Researcher: The target is 8-oxo-dGTP diphosphatase from Novosphingobium: MKTPLSSCEAAEIRPPTVMVAAVSLLNAEGKVLLQQRPEADAHGGLWEFPGGKLESGESFEAALVREIAEELDLIVRPENLTPVTFATGAAGNAGRSITILLFCCRIWDGEPKPLAAAQLAWMEPAMIGTLAMPPLDYPLAERLSQILQSGFI

The starting minibinder is: MAKYIVSFEYYNEETGKPETLQLLVKAPDDSDDEILADILLLFNLKAKDEDDLEDFPVKSGVVNYDKDGKINSLTAENEDGNVKTVKFKKQ

The two are predicted to dock like this:
């Protein structure tokens, strides 16, 4: 028996939920880094928070440390990642869902480089929602802007 | 392993009162993000399988912190604008 709770039976019946980690890198001017997907990719040309899907057995922080290094050439320590908001939506065909957990981070080593994206932009939090974004990034940006405006973090 | 009591608060339309459903969650020790992953997954599974809870497909939410800087709850919102708060209690 590998299941700690009886909820394992429900998980076996439905398709797996896709877990995604994303980060709001907040610089000294209070701006947030966004990246634009290459035109050839799915959702090409859309802007998003840096991040990616969790791999099997991977924590959110481990995924972000890996993705931030791969996508931006930055070094982030897990203790500097603070989870702040999340959004969940349908993943196309019936039964699958995607959950994105957005973290905030103010401390890193290096200068961001667009290693995977077409380009990068530093955005005022209140202006992030004016970008063309995938559907789940909009509620993340809205809640992030509210949290930062309140002075909480 | 750390043990947490997760509380779901919802409005019971039959009684006209807020009610709480509690679950015991075991998670790897002292990892707030692993606890969040476990709770997010459990919340979705529980909402699917519980007749006593309305199906509550989470759309978005926020992470709440206590005065000591520790995560103490999640506030989730569904597509209809209904809100539930999932509270943590570390054992």
């Amino acid at each position: 028996m590998k299941t700690p709770l009886s909820s394992c039976e429900a998980a076996e019946i439905r398709p797996p939920t896709v877990m995604v980690a994303a980060v709001s890198l907040l610089n000294a001017e209070g701006k947030v880094l966004l990246q634009q997907r290459p035109e050839a990719d799915a959702h090409g040309g859309l802007w998003e928070f840096p991040g990616g899907k969790l791999e099997s057995g991977e924590s959110f922080e481990a995924a972000l440390v890996r993705e931030i290094a791969e996508e931006l050439d930055l070094i982030v320590r897990p203790e500097n990642l603070t989870p702040v908001t999340f959004a969940t939506g349908a993943a196309g065909n019936a039964g699958r869902s995607i959950t994105i957990l957005l973290f905030c981070c103010r401390i890193w080593d290096g200068e961001p480089k667009p290693l995977a994206a077409a380009q990068l932009a530093w955005m005022e939090p209140a202006m992030i929602g004016t970008l063309a974004m995938p559907p789940l990034d909009y509620p993340l940006a809205e809640r992030l802007s509210q949290i930062l405006q309140s002075g909480f973090i | 392993m750390a043990k947490y009591i997760v509380s779901f608060e919802y409005y019971n339309e039959e009684t006209g009162k807020p009610e709480t459903l509690q679950l015991l969650v075991k998670a790897p020790d002292d990892s707030d993000d692993e606890i969040l992953a476990d709770i997010l997954l459990l919340f979705n599974l529980k909402a699917k399988d519980e007749d006593d809870l309305e199906d509550f497909p989470v759309k978005s939410g926020v992470v709440n912190y206590d005065k000591d800087g520790k995560i103490n709850s999640l506030t989730a919102e569904n597509e209809d604008g209904n809100v539930k708060t999932v509270k943590f209690k570390k054992q």

Modeller: Every structure and binding outcome here is a computed prediction, not a measurement.

Researcher: How does a binder mutant with K48Q and G61A fare?

Modeller: It underperforms the start in silico. The swaps remove a loop charge and add a methyl group to strand 3. Neither design docks convincingly, so no contacts can explain the difference.

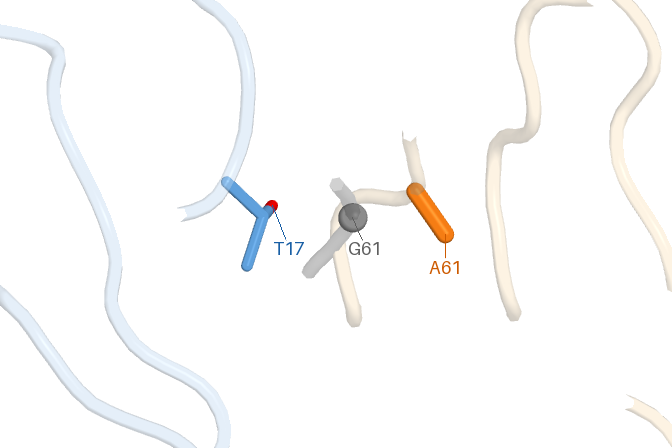
G61A near target T17, with the old binder overlaid on the new pose; old side chains are gray, new ones orange and target residues blue. Each close-up shows one of several predicted models, with close polar atoms joined by dashes; some don't hold up in repeat predictions, and the text doesn't count them.

Researcher: What about D33S with S60D?

Modeller: They are predicted to improve binding greatly, and this mutant becomes the incumbent. A defined pose appears. Binder S33, in helix 1, lies against target F60 and F103 and hydrogen-bonds to E61. Binder D60, in strand 3, rests on target A87 and P139 and forms a salt bridge with R143. Plausibly, one acid leaves a spot where E61 repels it and another arrives beside a positive partner, though the swaps share the credit.

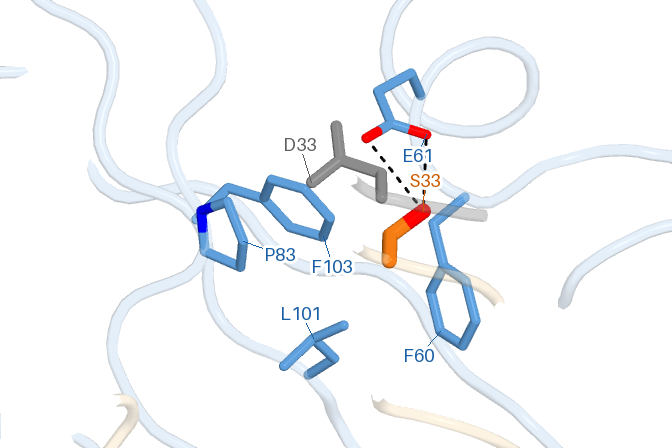
D33S with target F60, E61, P83, L101 and F103.

Researcher: Suppose we add L45P, D52T and A76F.

Modeller: That mutant underperforms the incumbent in silico, and its pose shifts. The two loop positions lose faint contacts with the target's N-terminal stretch. Binder F76, in strand 4, touches target F86 as alanine did, while binder V63 replaces V58 against that ring. Binder N44 gains a hydrogen bond to target S97. Proline may strain the loop after helix 1, but the cause is unclear.

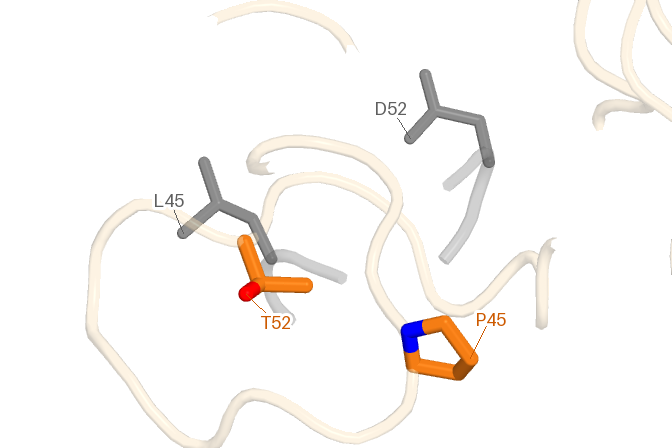
L45P and D52T, with the old binder overlaid on the new pose and no target residue close enough to draw.

Researcher: And Q22V, D38W and N44F?

Modeller: Predicted binding is badly impaired, and no reliable pose remains. Binder Q22 only grazes the target and N44 has no stable contact, but D38, in helix 1, pairs with target R14. Tryptophan cannot replace that salt bridge, and three new hydrophobic side chains may also disturb the binder's surface.

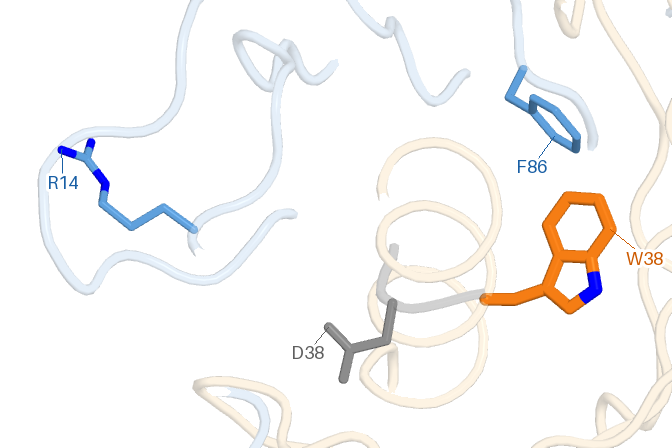
D38W with target R14 and F86.

Researcher: What do I71V and E77D do?

Modeller: The mutant underperforms sharply in silico. Binder loop residue 71 loses a slight touch on target P83, while the shorter acid in strand 4 still pairs with target R143. The pose moves: binder S33 leaves target F60 and F103, and binder L36 and L40 settle on target L101. Keeping a salt bridge evidently doesn't guarantee keeping the fit.

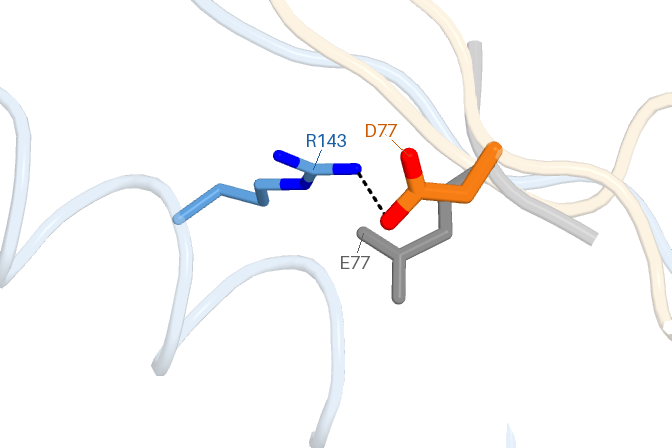
E77D with target R143.

Researcher: How about L41I with Y65F?

Modeller: They are predicted to impair binding severely, leaving the placement uncertain. In the incumbent, L41 of helix 1 leans on target R14 and T17. Binder Y65, in strand 3, sits against target T82 and F152 and hydrogen-bonds to the P83 backbone. Phenylalanine lacks the hydroxyl that probably makes that bond, and isoleucine's branching suits a helix less well. Either could matter.

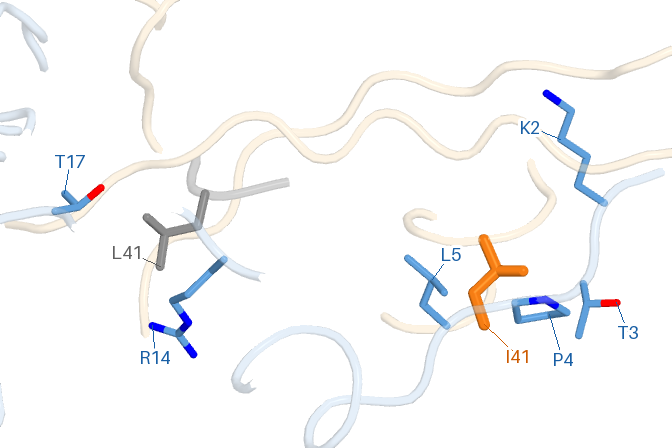
L41I overlaid on the earlier pose, with target residues including R14 and T17.

Researcher: And Y65I, paired with L21I?

Modeller: This mutant falls far behind in silico, with no dependable pose. Binder L21, in strand 2, only brushes target M1 and K2. Y65I removes both ring and hydroxyl from beside target P83 and F152. Both replacements accompany large losses, which suggests tyrosine matters, although neither comes alone.

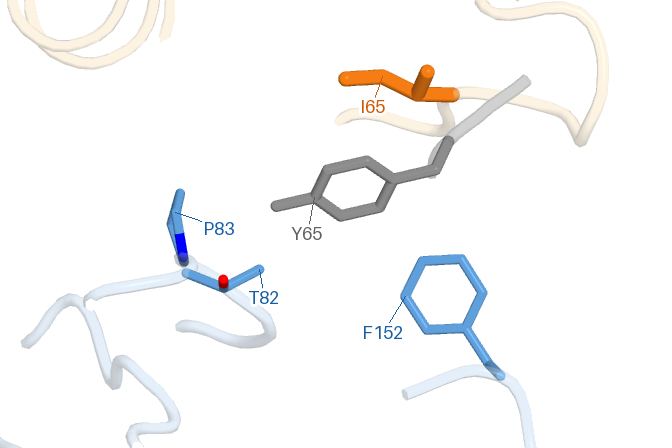
Y65I overlaid on the earlier pose, with target T82, P83 and F152.

Researcher: What happens with V25I, D60N and V63L?

Modeller: The prediction is much weaker binding and no settled pose. Binder V25 has no lasting target contact. Asparagine keeps roughly the shape of binder D60 but not the charge that attracts target R143. Binder V63 lies on target P83 and V84, pairing backbone to backbone with V84, and leucine favors a strand less than valine does.

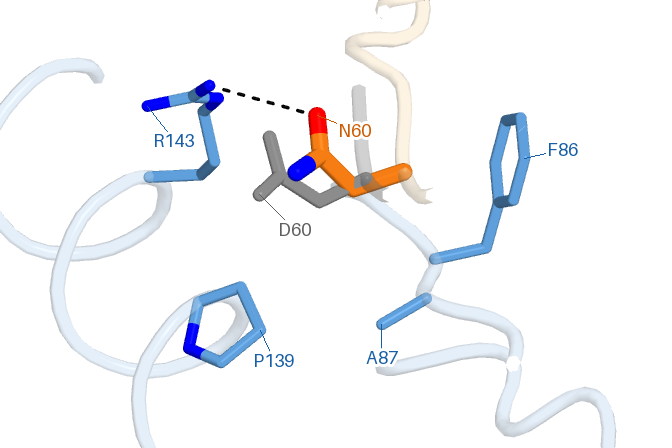
D60N with target F86, A87, P139 and R143.

Researcher: Take S33K with G61P.

Modeller: It underperforms heavily in silico and no longer docks clearly. Binder G61 makes backbone hydrogen bonds with target T85 and F86. Proline has no amide hydrogen to donate, so it probably disrupts this strand pairing. Lysine could complement target E61, but may be too long for serine's niche beside target F60 and F103.

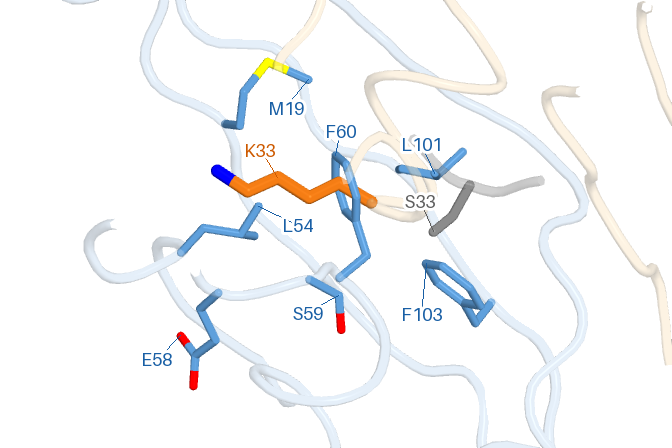
S33K overlaid on the earlier pose, with target residues including F60, L101 and F103.

Researcher: What if D60S comes with Y65F?

Modeller: Binding is predicted to suffer greatly, and the pose becomes unreliable. Strand 3 gives up the acid facing target R143 and the hydroxyl near target P83. Binder S33 remains, so it isn't sufficient in this setting, but the two swaps' effects can't be separated.

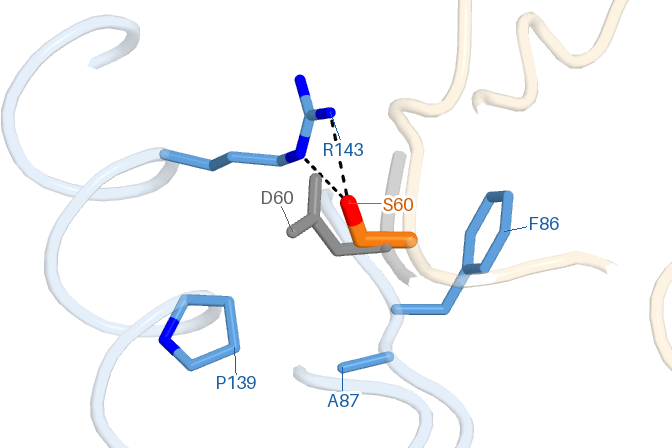
D60S with target F86, A87, P139 and R143.

Researcher: How do D29E and K84A compare?

Modeller: They outperform the incumbent in silico and are carried forward. Neither position, in a loop and strand 5 respectively, holds a target contact before or after, so the effect is presumably indirect. Binder L40 now nestles against target M19, T99 and L101, while binder S33 comes off target F60 and F103, and binder V58 off target F86. The I71V and E77D mutant shows a similar exchange, so that alone doesn't explain the gain.

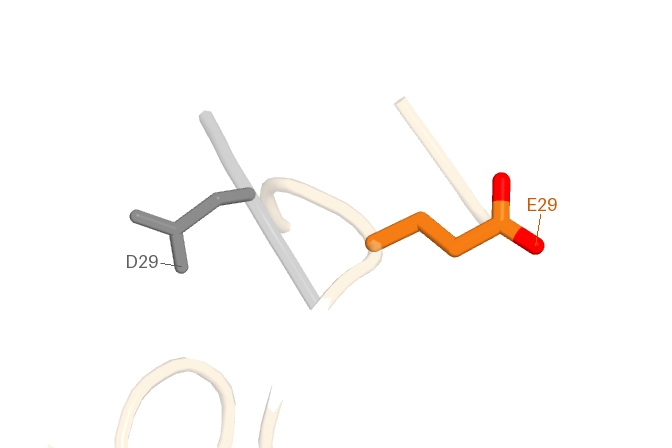
D29E, with no target residue close enough to draw.

Researcher: And L45W with D60I?

Modeller: A steep drop in binding is predicted, with no trustworthy pose. Tryptophan adds bulk to a binder loop that only skims target A11 and R14. Isoleucine might cover target A87 and P139, but cannot form a salt bridge with R143. Every mutant that removes this aspartate fares badly, which points to its charge, though other swaps always accompany it.

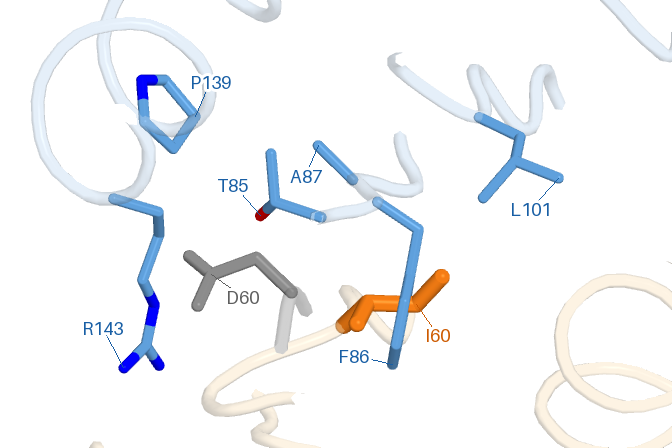
D60I overlaid on the earlier pose, with target residues including A87, P139 and R143.

Researcher: What comes of Q22K and L36I?

Modeller: The mutant roughly ties in silico, so the incumbent stays. Binder residue 22 loses its fleeting contact with target M1 and T3. In helix 1, I36 keeps leucine's contact with target P83 and adds L101. Binder S33 regains target F60 and F103, but binder L40 loses M19, T99 and L101. The helix seems to trade one set of contacts for another.

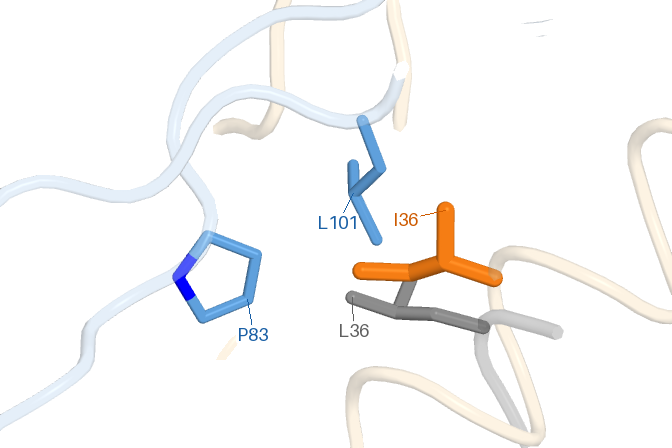
L36I with target P83 and L101.

Researcher: And Q22K with I35L and A37E?

Modeller: These are predicted to improve binding, giving a new incumbent. Binder K22 and L35 make no persistent target contact, and E37 lies against target F60 as alanine did. Leucine may stabilize helix 1 better than isoleucine, and glutamate's methylenes can rest on an aromatic ring. With no new target partner at these positions, the contacts leave the gain unexplained.

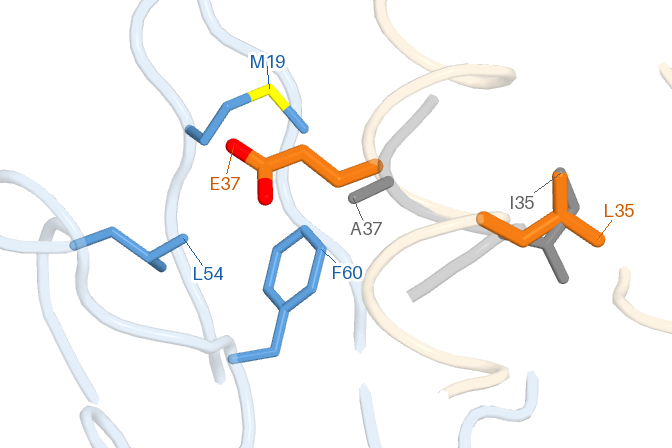
A37E and I35L with target M19, L54 and F60.

Researcher: What about L24A with G61A?

Modeller: That mutant underperforms by a wide margin in silico, without a credible pose. Binder L24, in strand 2, has no regular target contact, but shrinking it could loosen the fold. Alanine at binder position 61 can still make backbone hydrogen bonds, yet its methyl may crowd the close approach to target T85 and F86.

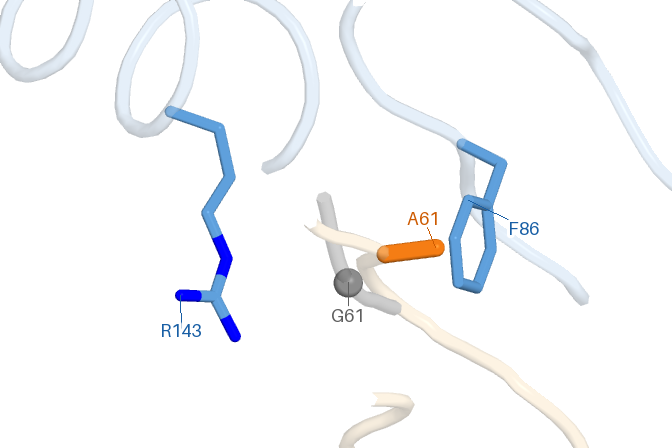
G61A overlaid on the earlier pose, with target F86 and R143.

Researcher: Consider L40Y, F43H and V62A.

Modeller: They are predicted to impair binding drastically, and docking becomes uncertain. Binder L40 covers target M19, F86, T99 and L101, where tyrosine may be too large. Binder F43, also in helix 1, meets target F86, and histidine is more polar. Binder V62, in strand 3, contacts target R143 and I147, which alanine would struggle to reach.

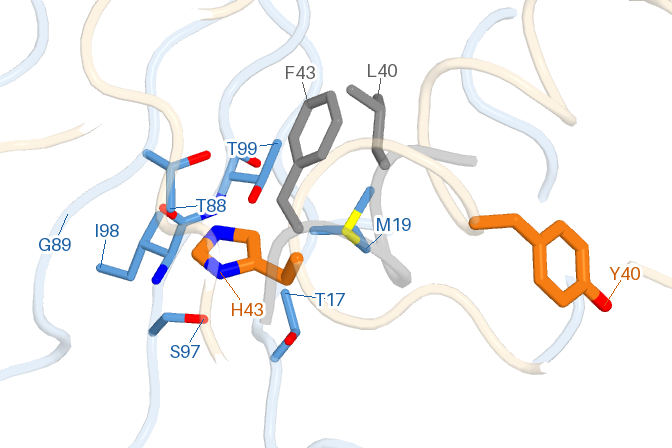
L40Y and F43H overlaid on the earlier pose, with target residues including M19, S97 and T99.

Researcher: And V62M with A76I?

Modeller: The mutant underperforms in silico, so the incumbent stands. Binder M62 keeps valine's contact with target I147 but loses R143. Binder I76 presses on target F86, which alanine only grazes, and binder V63 also reaches that ring. The extra packing brings no net benefit, perhaps because flexible methionine supports the strand less well.

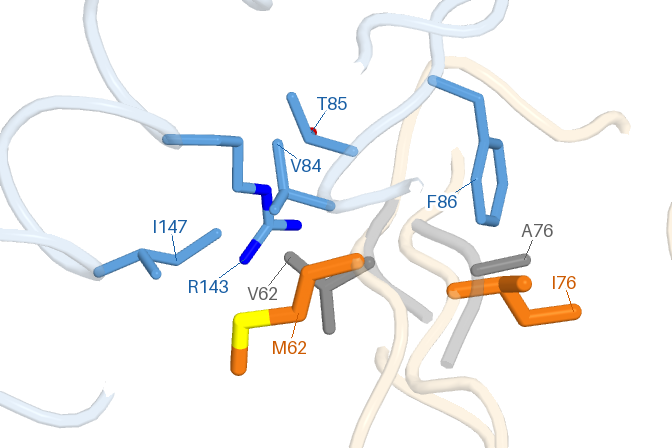
V62M and A76I with target V84, T85, F86, R143 and I147.

Researcher: Which design comes out best, and what does this target want?

Modeller: The best carries Q22K, D29E, D33S, I35L, A37E, S60D and K84A. It far outperforms the start in silico, with a confidently predicted interface: MAKYIVSFEYYNEETGKPETLKLLVKAPEDSDSELLEDILLLFNLKAKDEDDLEDFPVKDGVVNYDKDGKINSLTAENEDGNVATVKFKKQ

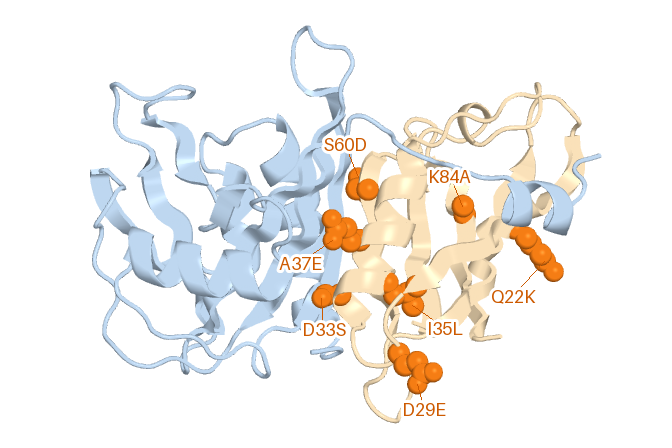
The final complex, with the target pale blue, the binder pale orange and side chains that differ from the start as orange spheres.

Modeller: The predictions favor a binder strand paired with the target's V84 to T88 stretch through the backbones of binder K59, G61 and V63. Along it they favor aspartate at 60 for target R143, glycine at 61, valines at 62 and 63, and tyrosine at 65 for target T82, P83 and F152. Binder E77 offers R143 another acid.

Beside that strand, they favor a helix with a hydrophobic face: binder L36 on target P83, L40 on M19, F86, T99 and L101, L41 on T17 and M19, and F43 on F86, joined there by binder L74 from strand 4. A small polar residue at binder position 33 suits target E61.

They disfavor losing the charge at binder position 60, replacing G61 or Y65, and adding bulk at 40 or 76. Because the swaps always come in groups, each of these preferences remains an inference.